Editing a minibinder against a Paenibacillus Hint domain

The target is a Hedgehog/Intein (Hint) domain-containing protein from Paenibacillus.

Target sequence: MKHWIGRHVVIERLDGGRTTVEGILKGWDPVQEKAILGPDELAIPFRAIHRIMPKTAYPVLNSIGYSVHHTIQFDNAVYFGSCVMVWRGNRLIHPKAVLASHDEETVTLTSGQRLRKDEHHFVVRSLRGNA

Starting binder sequence: SSEEYKEVLREEIKESREYLSYLRENPEEIEIRRPEIKENYMFMKGVYEEAKRQGVVSPEDKREAEEILEEYRRMLRQ

Co-folded model of the target and the binder:
Amino acid sequence: MKHWIGRHVVIERLDGGRTTVEGILKGWDPVQEKAILGPDELAIPFRAIHRIMPKTAYPVLNSIGYSVHHTIQFDNAVYFGSCVMVWRGNRLIHPKAVLASHDEETVTLTSGQRLRKDEHHFVVRSLRGNA
Amino acid sequence: SSEEYKEVLREEIKESREYLSYLRENPEEIEIRRPEIKENYMFMKGVYEEAKRQGVVSPEDKREAEEILEEYRRMLRQ
Repeated sequence: MKHWIGRHVVIERLDGGRTTVEGILKGWDPVQEKAILGPDELAIPFRAIHRIMPKTAYPVLNSIGYSVHHTIQFDNAVYFGSCVMVWRGNRLIHPKAVLASHDEETVTLTSGQRLRKDEHHFVVRSLRGNA
Repeated sequence: SSEEYKEVLREEIKESREYLSYLRENPEEIEIRRPEIKENYMFMKGVYEEAKRQGVVSPEDKREAEEILEEYRRMLRQ
């Protein structure tokens, strides 16, 4: 998410019919479990977020979910039960995985499998495990 | 499971078609988005190759995936 701070994003919410809001992502706060959108500094709790996508001058386009690199992104993937693609090099080794936990060096999938962060690339396709 | 590979392949085909259609309608963006196009090509290719290894690629999905991959390659060649 640090990659997206200061960018215009679209957030799909879980309230009712999956409403959307958009704005500049001003904050991503895992301690208070909220995102902040400007200019009105709208606070959106993480539990209400279904999906976050960049909004550019061009329409948001396919398959660029977000690559998970930072502790906060792993925390959020675990919290939301995100649907994640797991790559090792050019090989897609898990097309749909859910993270159970992580530490500094490893990710544990809900299957019990442990994967080293420095050997794998994790891509969130849906913030929730069922997009 | 092997079915998950088939599902992801179909999703990636759908998303790639929409993406490539957008770029055809907005060719001025191709140069700006070149790193993005390359990344999406690699994802589509990787998903397709793995679905093939799993034995879950239908003849229709094969035709569609190969058309998509060729279009990506054309755009990346300029």

Every structure here, and every gain, loss or tie in binding, is computed rather than measured.

The first trial puts tryptophan in place of the binder's Arg33, which rests on the target's Tyr58 and Leu61, and arginine in place of Val47, which rests on the target's Trp87. From what the model says, the pair likely diminishes binding. No reliable pose emerges, and either edit could be responsible. The starting design remains the reference, the best so far.

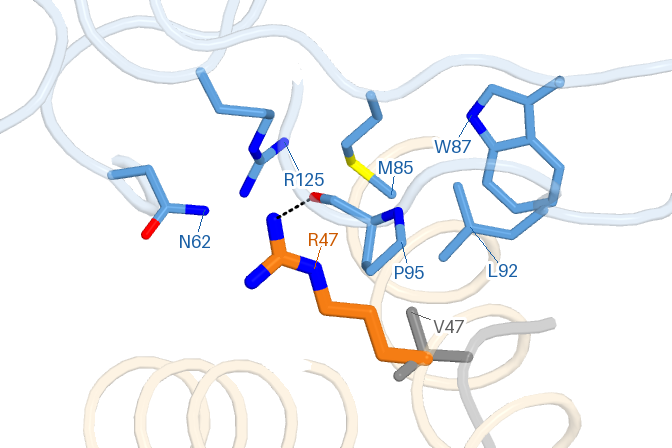
Arginine (orange) in place of the binder's Val47 (gray), with target residues including Met85, Trp87 and Leu92 in blue. Here and below, any dashes link polar atoms that lie close in one sampled model; some don't hold up in repeat predictions, and the text doesn't count them.

Trial 2 puts phenylalanine in place of Gly46, in the binder's second helix, where it grazes the target's Trp87 and Asn90. The modelled interface is plausibly less stable, and the edit is dropped. The binder's placement becomes uncertain, perhaps because the ring has too little room.

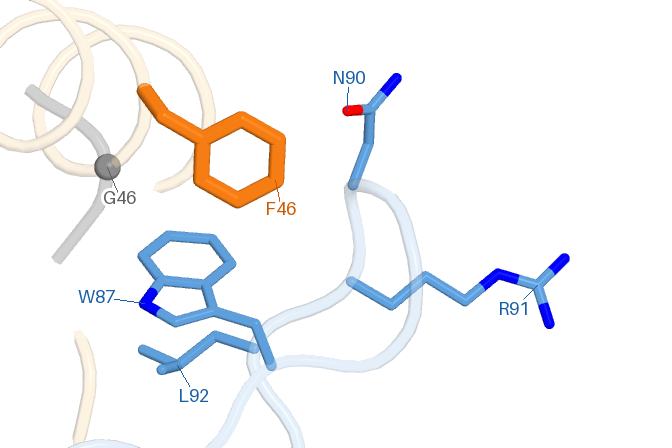
Phenylalanine in place of Gly46, with the target's Trp87, Asn90, Arg91 and Leu92.

Trial 3 gives the binder glutamine in place of Glu4, tyrosine in place of Glu11 and tryptophan in place of Arg53. The old residues respectively touch the target's Pro95, form a salt bridge with its Lys96 and lean on its Arg91. Relative to the reference, the predicted interaction is weaker. With no trustworthy pose, the cause stays open, and the edits are discarded.

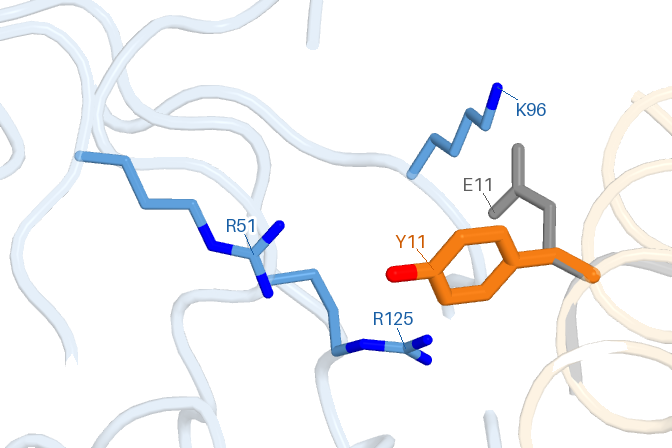
Tyrosine in place of Glu11, overlaid near the target's Arg51, Lys96 and Arg125.

Trial 4 puts glutamine in place of the binder's Arg53, whose positive charge sits beside that of the target's Arg91. With this edit, predicted binding holds steady, and the reference stands. Glutamine only brushes Arg91, while the binder's Glu50 now packs against it. Relief from repulsion may offset the lost packing, or the position may matter little.

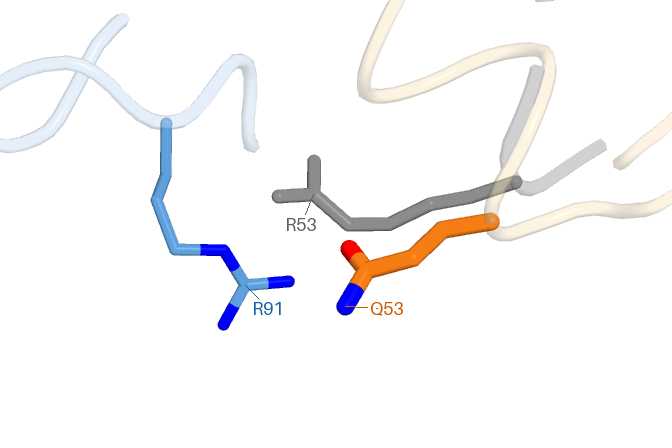
Glutamine in place of Arg53, beside the target's Arg91.

Trial 5 gives the binder tyrosine in place of Glu7, aspartate in place of Glu12 and glutamine in place of Glu50. These glutamates form salt bridges with the target's Lys96, Arg125 and Arg91 respectively, and the latter two also contact its Ser63 and Leu92. The computed result is that the set probably impairs binding, so it is dropped. No dependable pose is found, though removing or shortening acids that face basic residues could explain the loss.

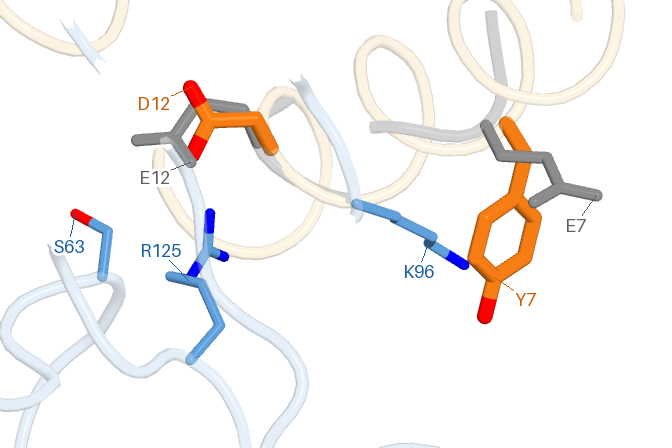
Aspartate in place of Glu12 and tyrosine in place of Glu7, overlaid near the target's Ser63, Lys96 and Arg125.

Trial 6 puts glutamine in place of Asn40, on the binder's second helix, which hydrogen bonds to the target's Asn62 and touches its Ile64. From what the model says, this likely enhances binding greatly, and the variant becomes the reference. Glutamine keeps the Ile64 contact and bonds to the backbone of the target's Gly65 instead. Its extra methylene seems to bring the amide to a better partner in this loop. The binder's Glu15 also gains a salt bridge with the target's Arg125, and its Tyr19 reaches Ile64.

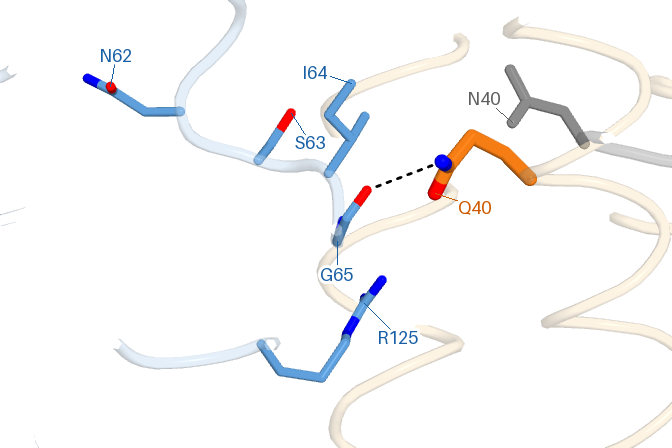
Glutamine in place of Asn40, with the target's Asn62, Ile64 and Gly65.

Trial 7 gives the binder proline in place of Ser2, which has no lasting target contact, and glutamate in place of Tyr22, which lies against the target's Leu61. The modelled interface is plausibly less stable, and the pair is set aside. Glu22 still touches Leu61, but the newly gained Glu15 salt bridge and Gln40 backbone bond both vanish from the binder. Those losses may explain the result, without showing which edit causes them.

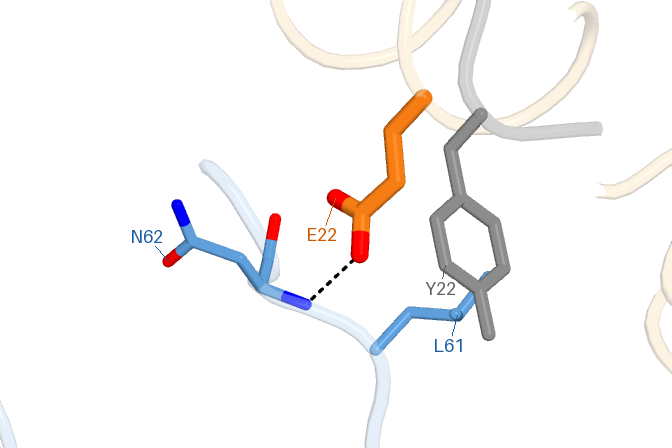
Glutamate in place of Tyr22, with the target's Leu61 and Asn62.

Trial 8 gives the binder methionine in place of Glu12, a salt bridge partner of the target's Arg125, and arginine in place of Gln54, which makes no regular contact. Relative to the reference, the predicted interaction is stronger, and both edits are kept. Met12 settles on the target's Met85, and the binder's Glu50 gains a hydrogen bond to the backbone of the target's Leu92. Arg54 sits near the target's like-charged Arg91. The hydrophobic contact is an appealing explanation, but neither edit is tested alone.

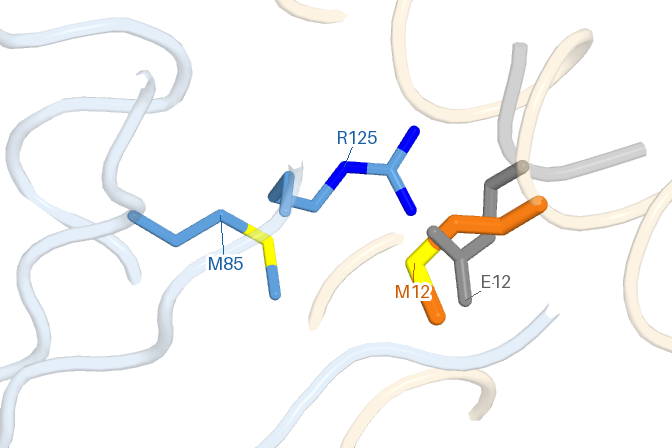
Methionine in place of Glu12, with the target's Met85 and Arg125.

Trial 9 puts leucine in place of the binder's Glu11, which now forms a salt bridge with the target's Arg125. With this edit, predicted binding weakens, so the reference stays. Leucine lies against Arg125, and the binder's Phe43 loses touch with the target's His121. In this setting, the new packing apparently does not repay what is lost.

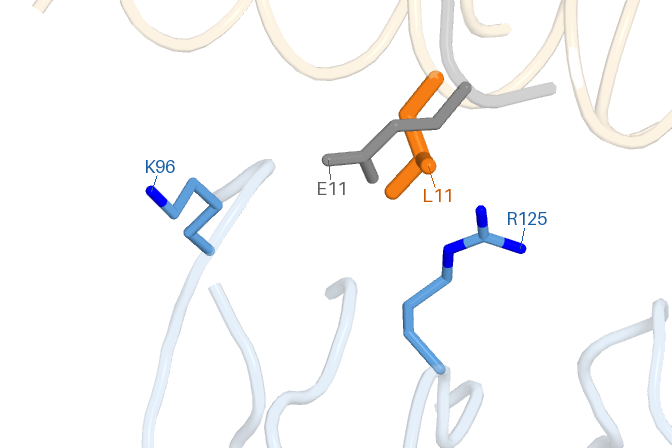
Leucine in place of Glu11, with the target's Lys96 and Arg125.

Trial 10 gives the binder leucine in place of Tyr5, isoleucine in place of Glu29 and phenylalanine in place of Glu36. Tyr5 lies on the target's Leu92 and Pro95 and hydrogen bonds to the backbone of Leu92 and Ile93. Glu29 has no persistent contact, and Glu36 touches the target's Ile64. By the prediction, the set probably impairs binding severely, and it is discarded. Leu5 keeps only Pro95, Ile29 finds no partner, Phe36 stays on Ile64, and packing is lost elsewhere. Losing the tyrosine hydroxyl is a plausible cause, though not an isolated one.

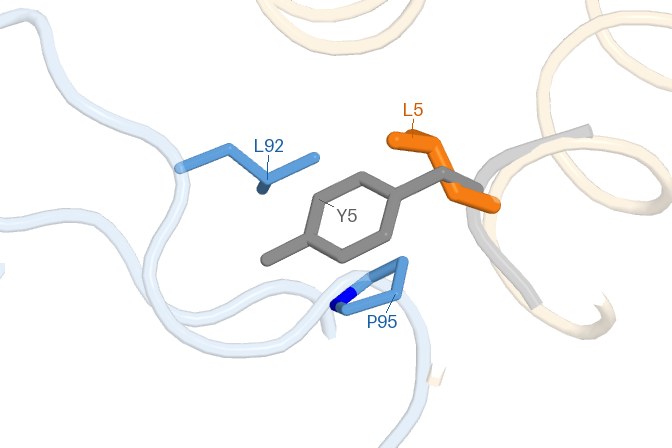
Leucine in place of Tyr5, overlaid near the target's Leu92 and Pro95.

Trial 11 returns to glutamate in place of the binder's Tyr22, the neighbor of the target's Leu61, this time alone. From what the model says, it likely enhances binding, and it joins the reference. The pose shifts, and Glu22 keeps Leu61 while forming a salt bridge with the target's Arg128. The binder's Met12 and Glu15 reach the target's Ile64, though some other contacts go. The charge pairing may help here. Trial 7 included proline and used an earlier reference, and either difference could explain the contrast.

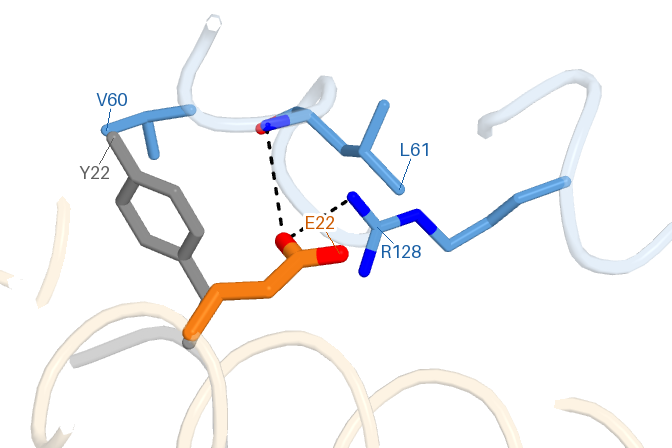
Glutamate in place of Tyr22, overlaid near the target's Val60, Leu61 and Arg128.

Trial 12 puts aspartate in place of the binder's Glu39, which hydrogen bonds to the target's Ser67. The modelled interface is plausibly far less stable, and the edit is dropped. Asp39 holds no steady contact, and the binder's Met12, Glu15 and Tyr19 each lose packing. The charge is unchanged, so reach is the likely issue: aspartate is a methylene shorter.

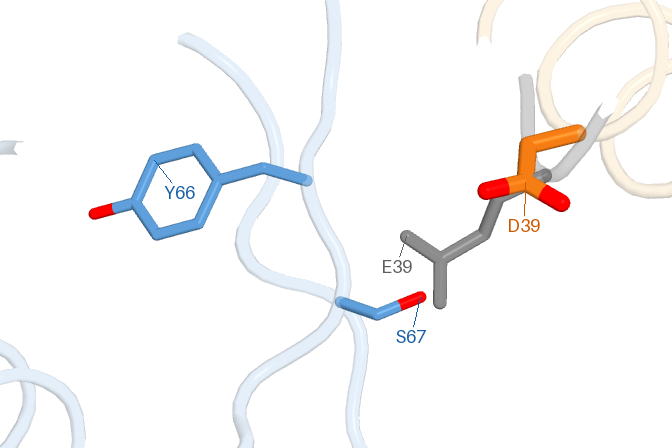
Aspartate in place of Glu39, with the target's Tyr66 and Ser67.

Trial 13 gives the binder alanine in place of Glu7, which pairs with the target's Lys96, and phenylalanine in place of Glu29, which has no stable partner. Relative to the reference, the predicted interaction is much weaker, and neither edit is kept. Neither new residue engages the target. The binder's Met12 leaves the target's Met85, and its Glu15 and Glu22 lose contacts with the target's Arg128. This suggests a loosened first helix, with either edit possibly to blame.

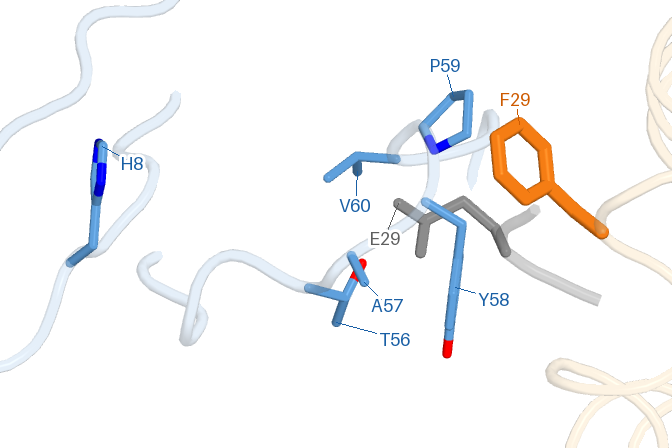
Phenylalanine in place of Glu29, with target residues including Tyr58, Pro59 and Val60.

Trial 14 gives the binder isoleucine in place of Glu11, alanine in place of Glu18 and isoleucine in place of Phe43. On the target, Glu11 pairs with Lys96 and Arg125, Glu18 skims Arg128, and Phe43 covers Gly65, Tyr66, Met85 and Val123. With these edits, predicted binding improves, and all enter the reference. Ile11 just grazes Arg125, Ala18 has no steady contact, and Ile43 keeps only Val123.

The edited residues touch less, so their own contacts do not explain the gain. The binder may simply seat better: its Val8 moves from the target's Lys96 onto Met85 and Arg125, and its Glu15 bonds to the target's Ser126. Its Glu7 also loses Lys96, so that salt bridge looks dispensable here, as do those of Glu11.

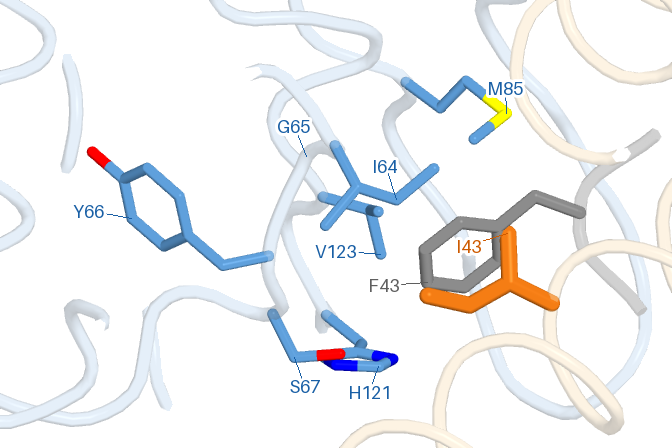
Isoleucine in place of Phe43, with target residues including Gly65, Tyr66, Met85 and Val123.

Trial 15 gives the binder lysine in place of Glu4, which touches the target's Pro95, and phenylalanine in place of Glu50, which packs and bonds with the target's Arg91 and Leu92. The computed result is that the pair probably impairs binding sharply, so it is dropped. No reliable pose remains. Phenylalanine cannot supply Glu50's salt bridge or hydrogen bond, although lysine may contribute too.

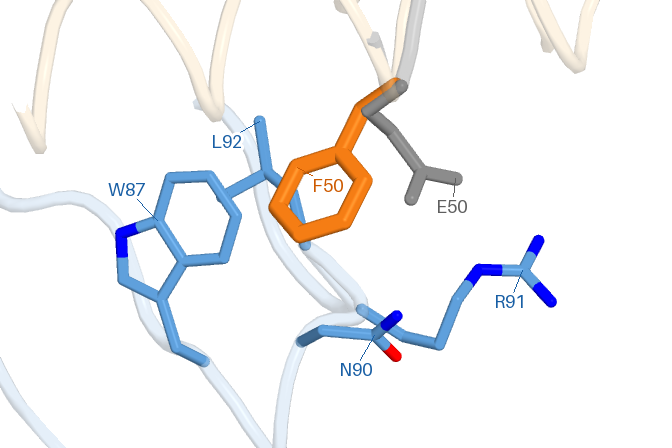
Phenylalanine in place of Glu50, overlaid near the target's Trp87, Arg91 and Leu92.

Trial 16 puts isoleucine in place of the binder's Glu15, which hydrogen bonds to the target's Ser126 and pairs with its Arg128. From what the model says, this likely diminishes binding greatly, and the reference stands. The pose moves, and Ile15 rests on the target's Ile64. Hydrophobic packing seems a poor substitute for the carboxylate's hold on the Ser126 and Arg128 loop.

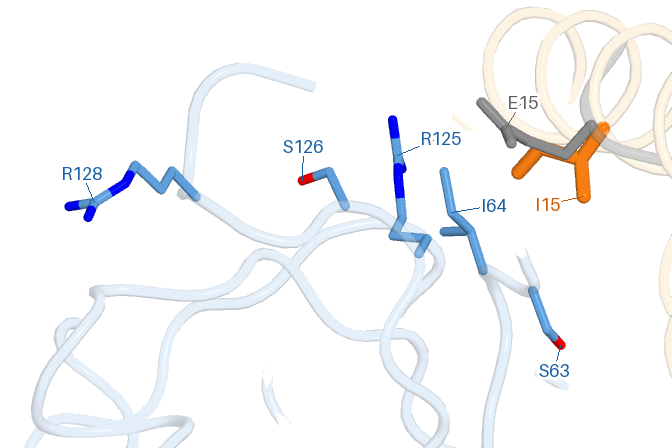
Isoleucine in place of Glu15, with the target's Ile64, Ser126 and Arg128.

Trial 17 gives the binder glutamine in place of Glu4, tyrosine in place of Glu15 and tryptophan in place of Leu23. On the target, the old residues respectively touch Pro95, hold Ser126 and Arg128, and graze Leu61. The modelled interface is plausibly far less stable, and the set is discarded. In a shifted pose, Gln4 keeps Pro95, Trp23 finds no partner, and Tyr15 turns to the target's Ile64 and Gly65. The binder's Tyr19 and Gln40 lose Ile64. This fits a need for glutamate at position 15, though the other edits may matter.

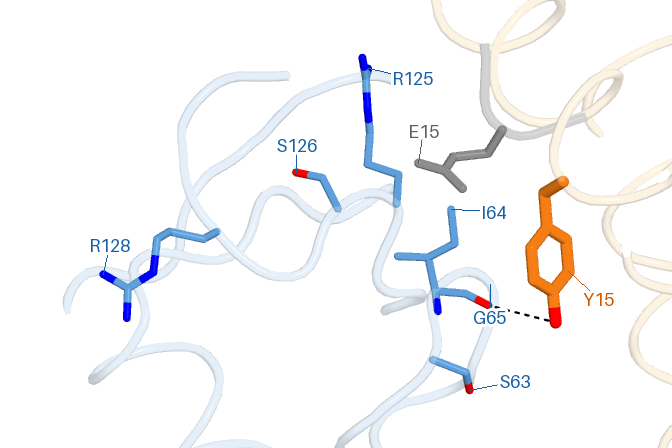
Tyrosine in place of Glu15, with the target's Ile64, Gly65, Ser126 and Arg128.

Trial 18 gives the binder asparagine in place of Glu4, arginine in place of Val8 and glutamate in place of Arg54. On the target, Glu4 touches Pro95, Val8 nestles among Met85, Pro95 and Arg125, and Arg54 lies near Arg91. Relative to the reference, the predicted interaction is much weaker, and nothing is kept. The pose is unresolved. A long, positive side chain may fit badly in valine's niche beside Arg125, but that edit is not isolated.

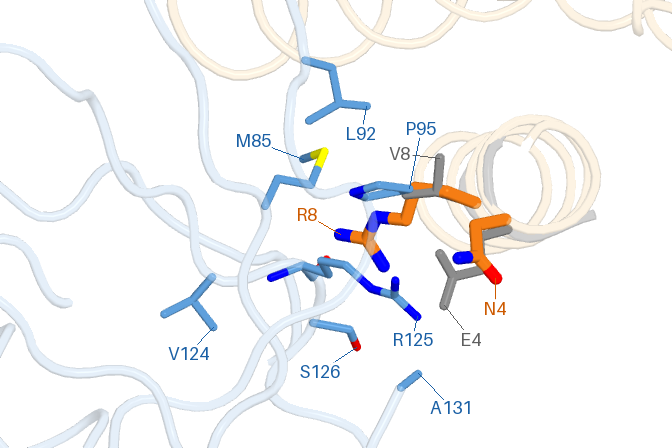
Arginine in place of Val8 and asparagine in place of Glu4, overlaid near the target's Met85, Pro95 and Arg125.

Trial 19 gives the binder methionine in place of Arg33, methionine in place of Pro35 and tyrosine in place of Val47. Arg33 touches the target's Leu61, Pro35 has no lasting contact, and Val47 sits on the target's Met85 and Trp87. With these edits, predicted binding weakens greatly, and the reference stays. No credible pose emerges. Crowding at position 47 would fit both this and trial 1, but both also change Arg33.

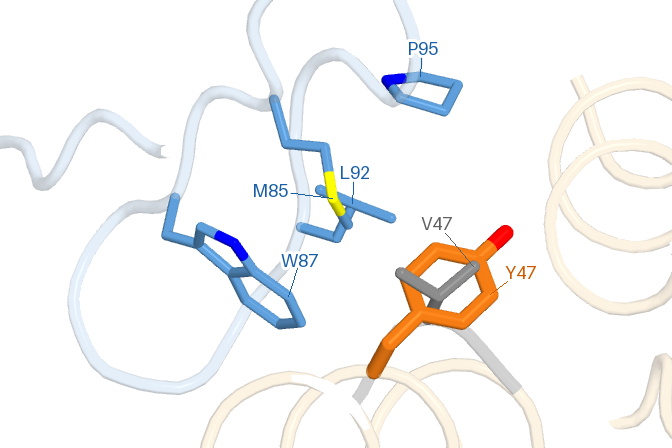
Tyrosine in place of Val47, overlaid near the target's Met85, Trp87 and Leu92.

The best design overall comes from trial 14 and is predicted to bind far better than the start, with a confidently modelled interface. It carries Ile11, Met12, Ala18, Glu22, Gln40, Ile43 and Arg54.

Final binder sequence: SSEEYKEVLRIMIKESRAYLSELRENPEEIEIRRPEIKEQYMIMKGVYEEAKRRGVVSPEDKREAEEILEEYRRMLRQ

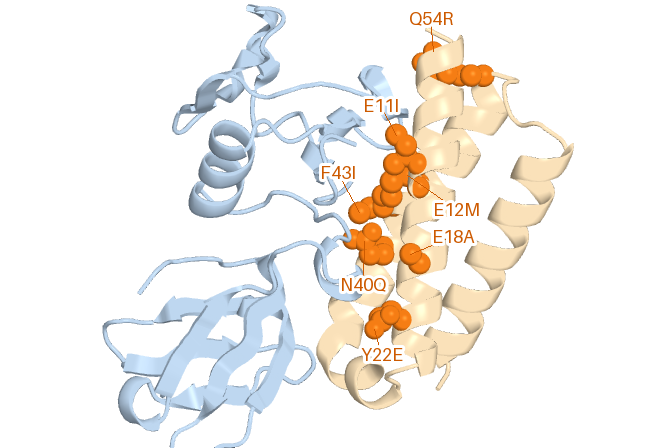
The final complex, with the target pale blue, the binder pale orange and side chains that differ from the start as orange spheres.

The predictions favor a binder with well-placed polar side chains around modest hydrophobic ones. Single edits give the clearest evidence: glutamine at binder position 40 for the target's Gly65 backbone, glutamate at 39 long enough to reach its Ser67, and glutamate at 15 for its Ser126 and Arg128. Glutamate at 22 is also favored in the later setting, though in the final model it packs on the target's Val60 and Leu61 without the Arg128 salt bridge.

Combined edits and the final contacts suggest more tentative preferences. The binder's Tyr5 and Glu50 hold the backbone of the target's Leu92, and Glu50 also pairs with its Arg91. The binder's Val8, Met12, Ile43 and Val47 cover the target's patch of Met85, Trp87, Pro95 and Val123, while the binder's Tyr19 lies across the target's Leu61 and Ile64.

The predictions discourage shortening the binder's side chains at 39 or 40, trading its Glu15 for a hydrophobic residue, and putting a large ring at 46. Less certainly, they disfavor large side chains at 8 and 47 and the loss of Tyr5 or Glu50. Position 11 depends on its surroundings, and position 53 accepts either arginine or glutamine.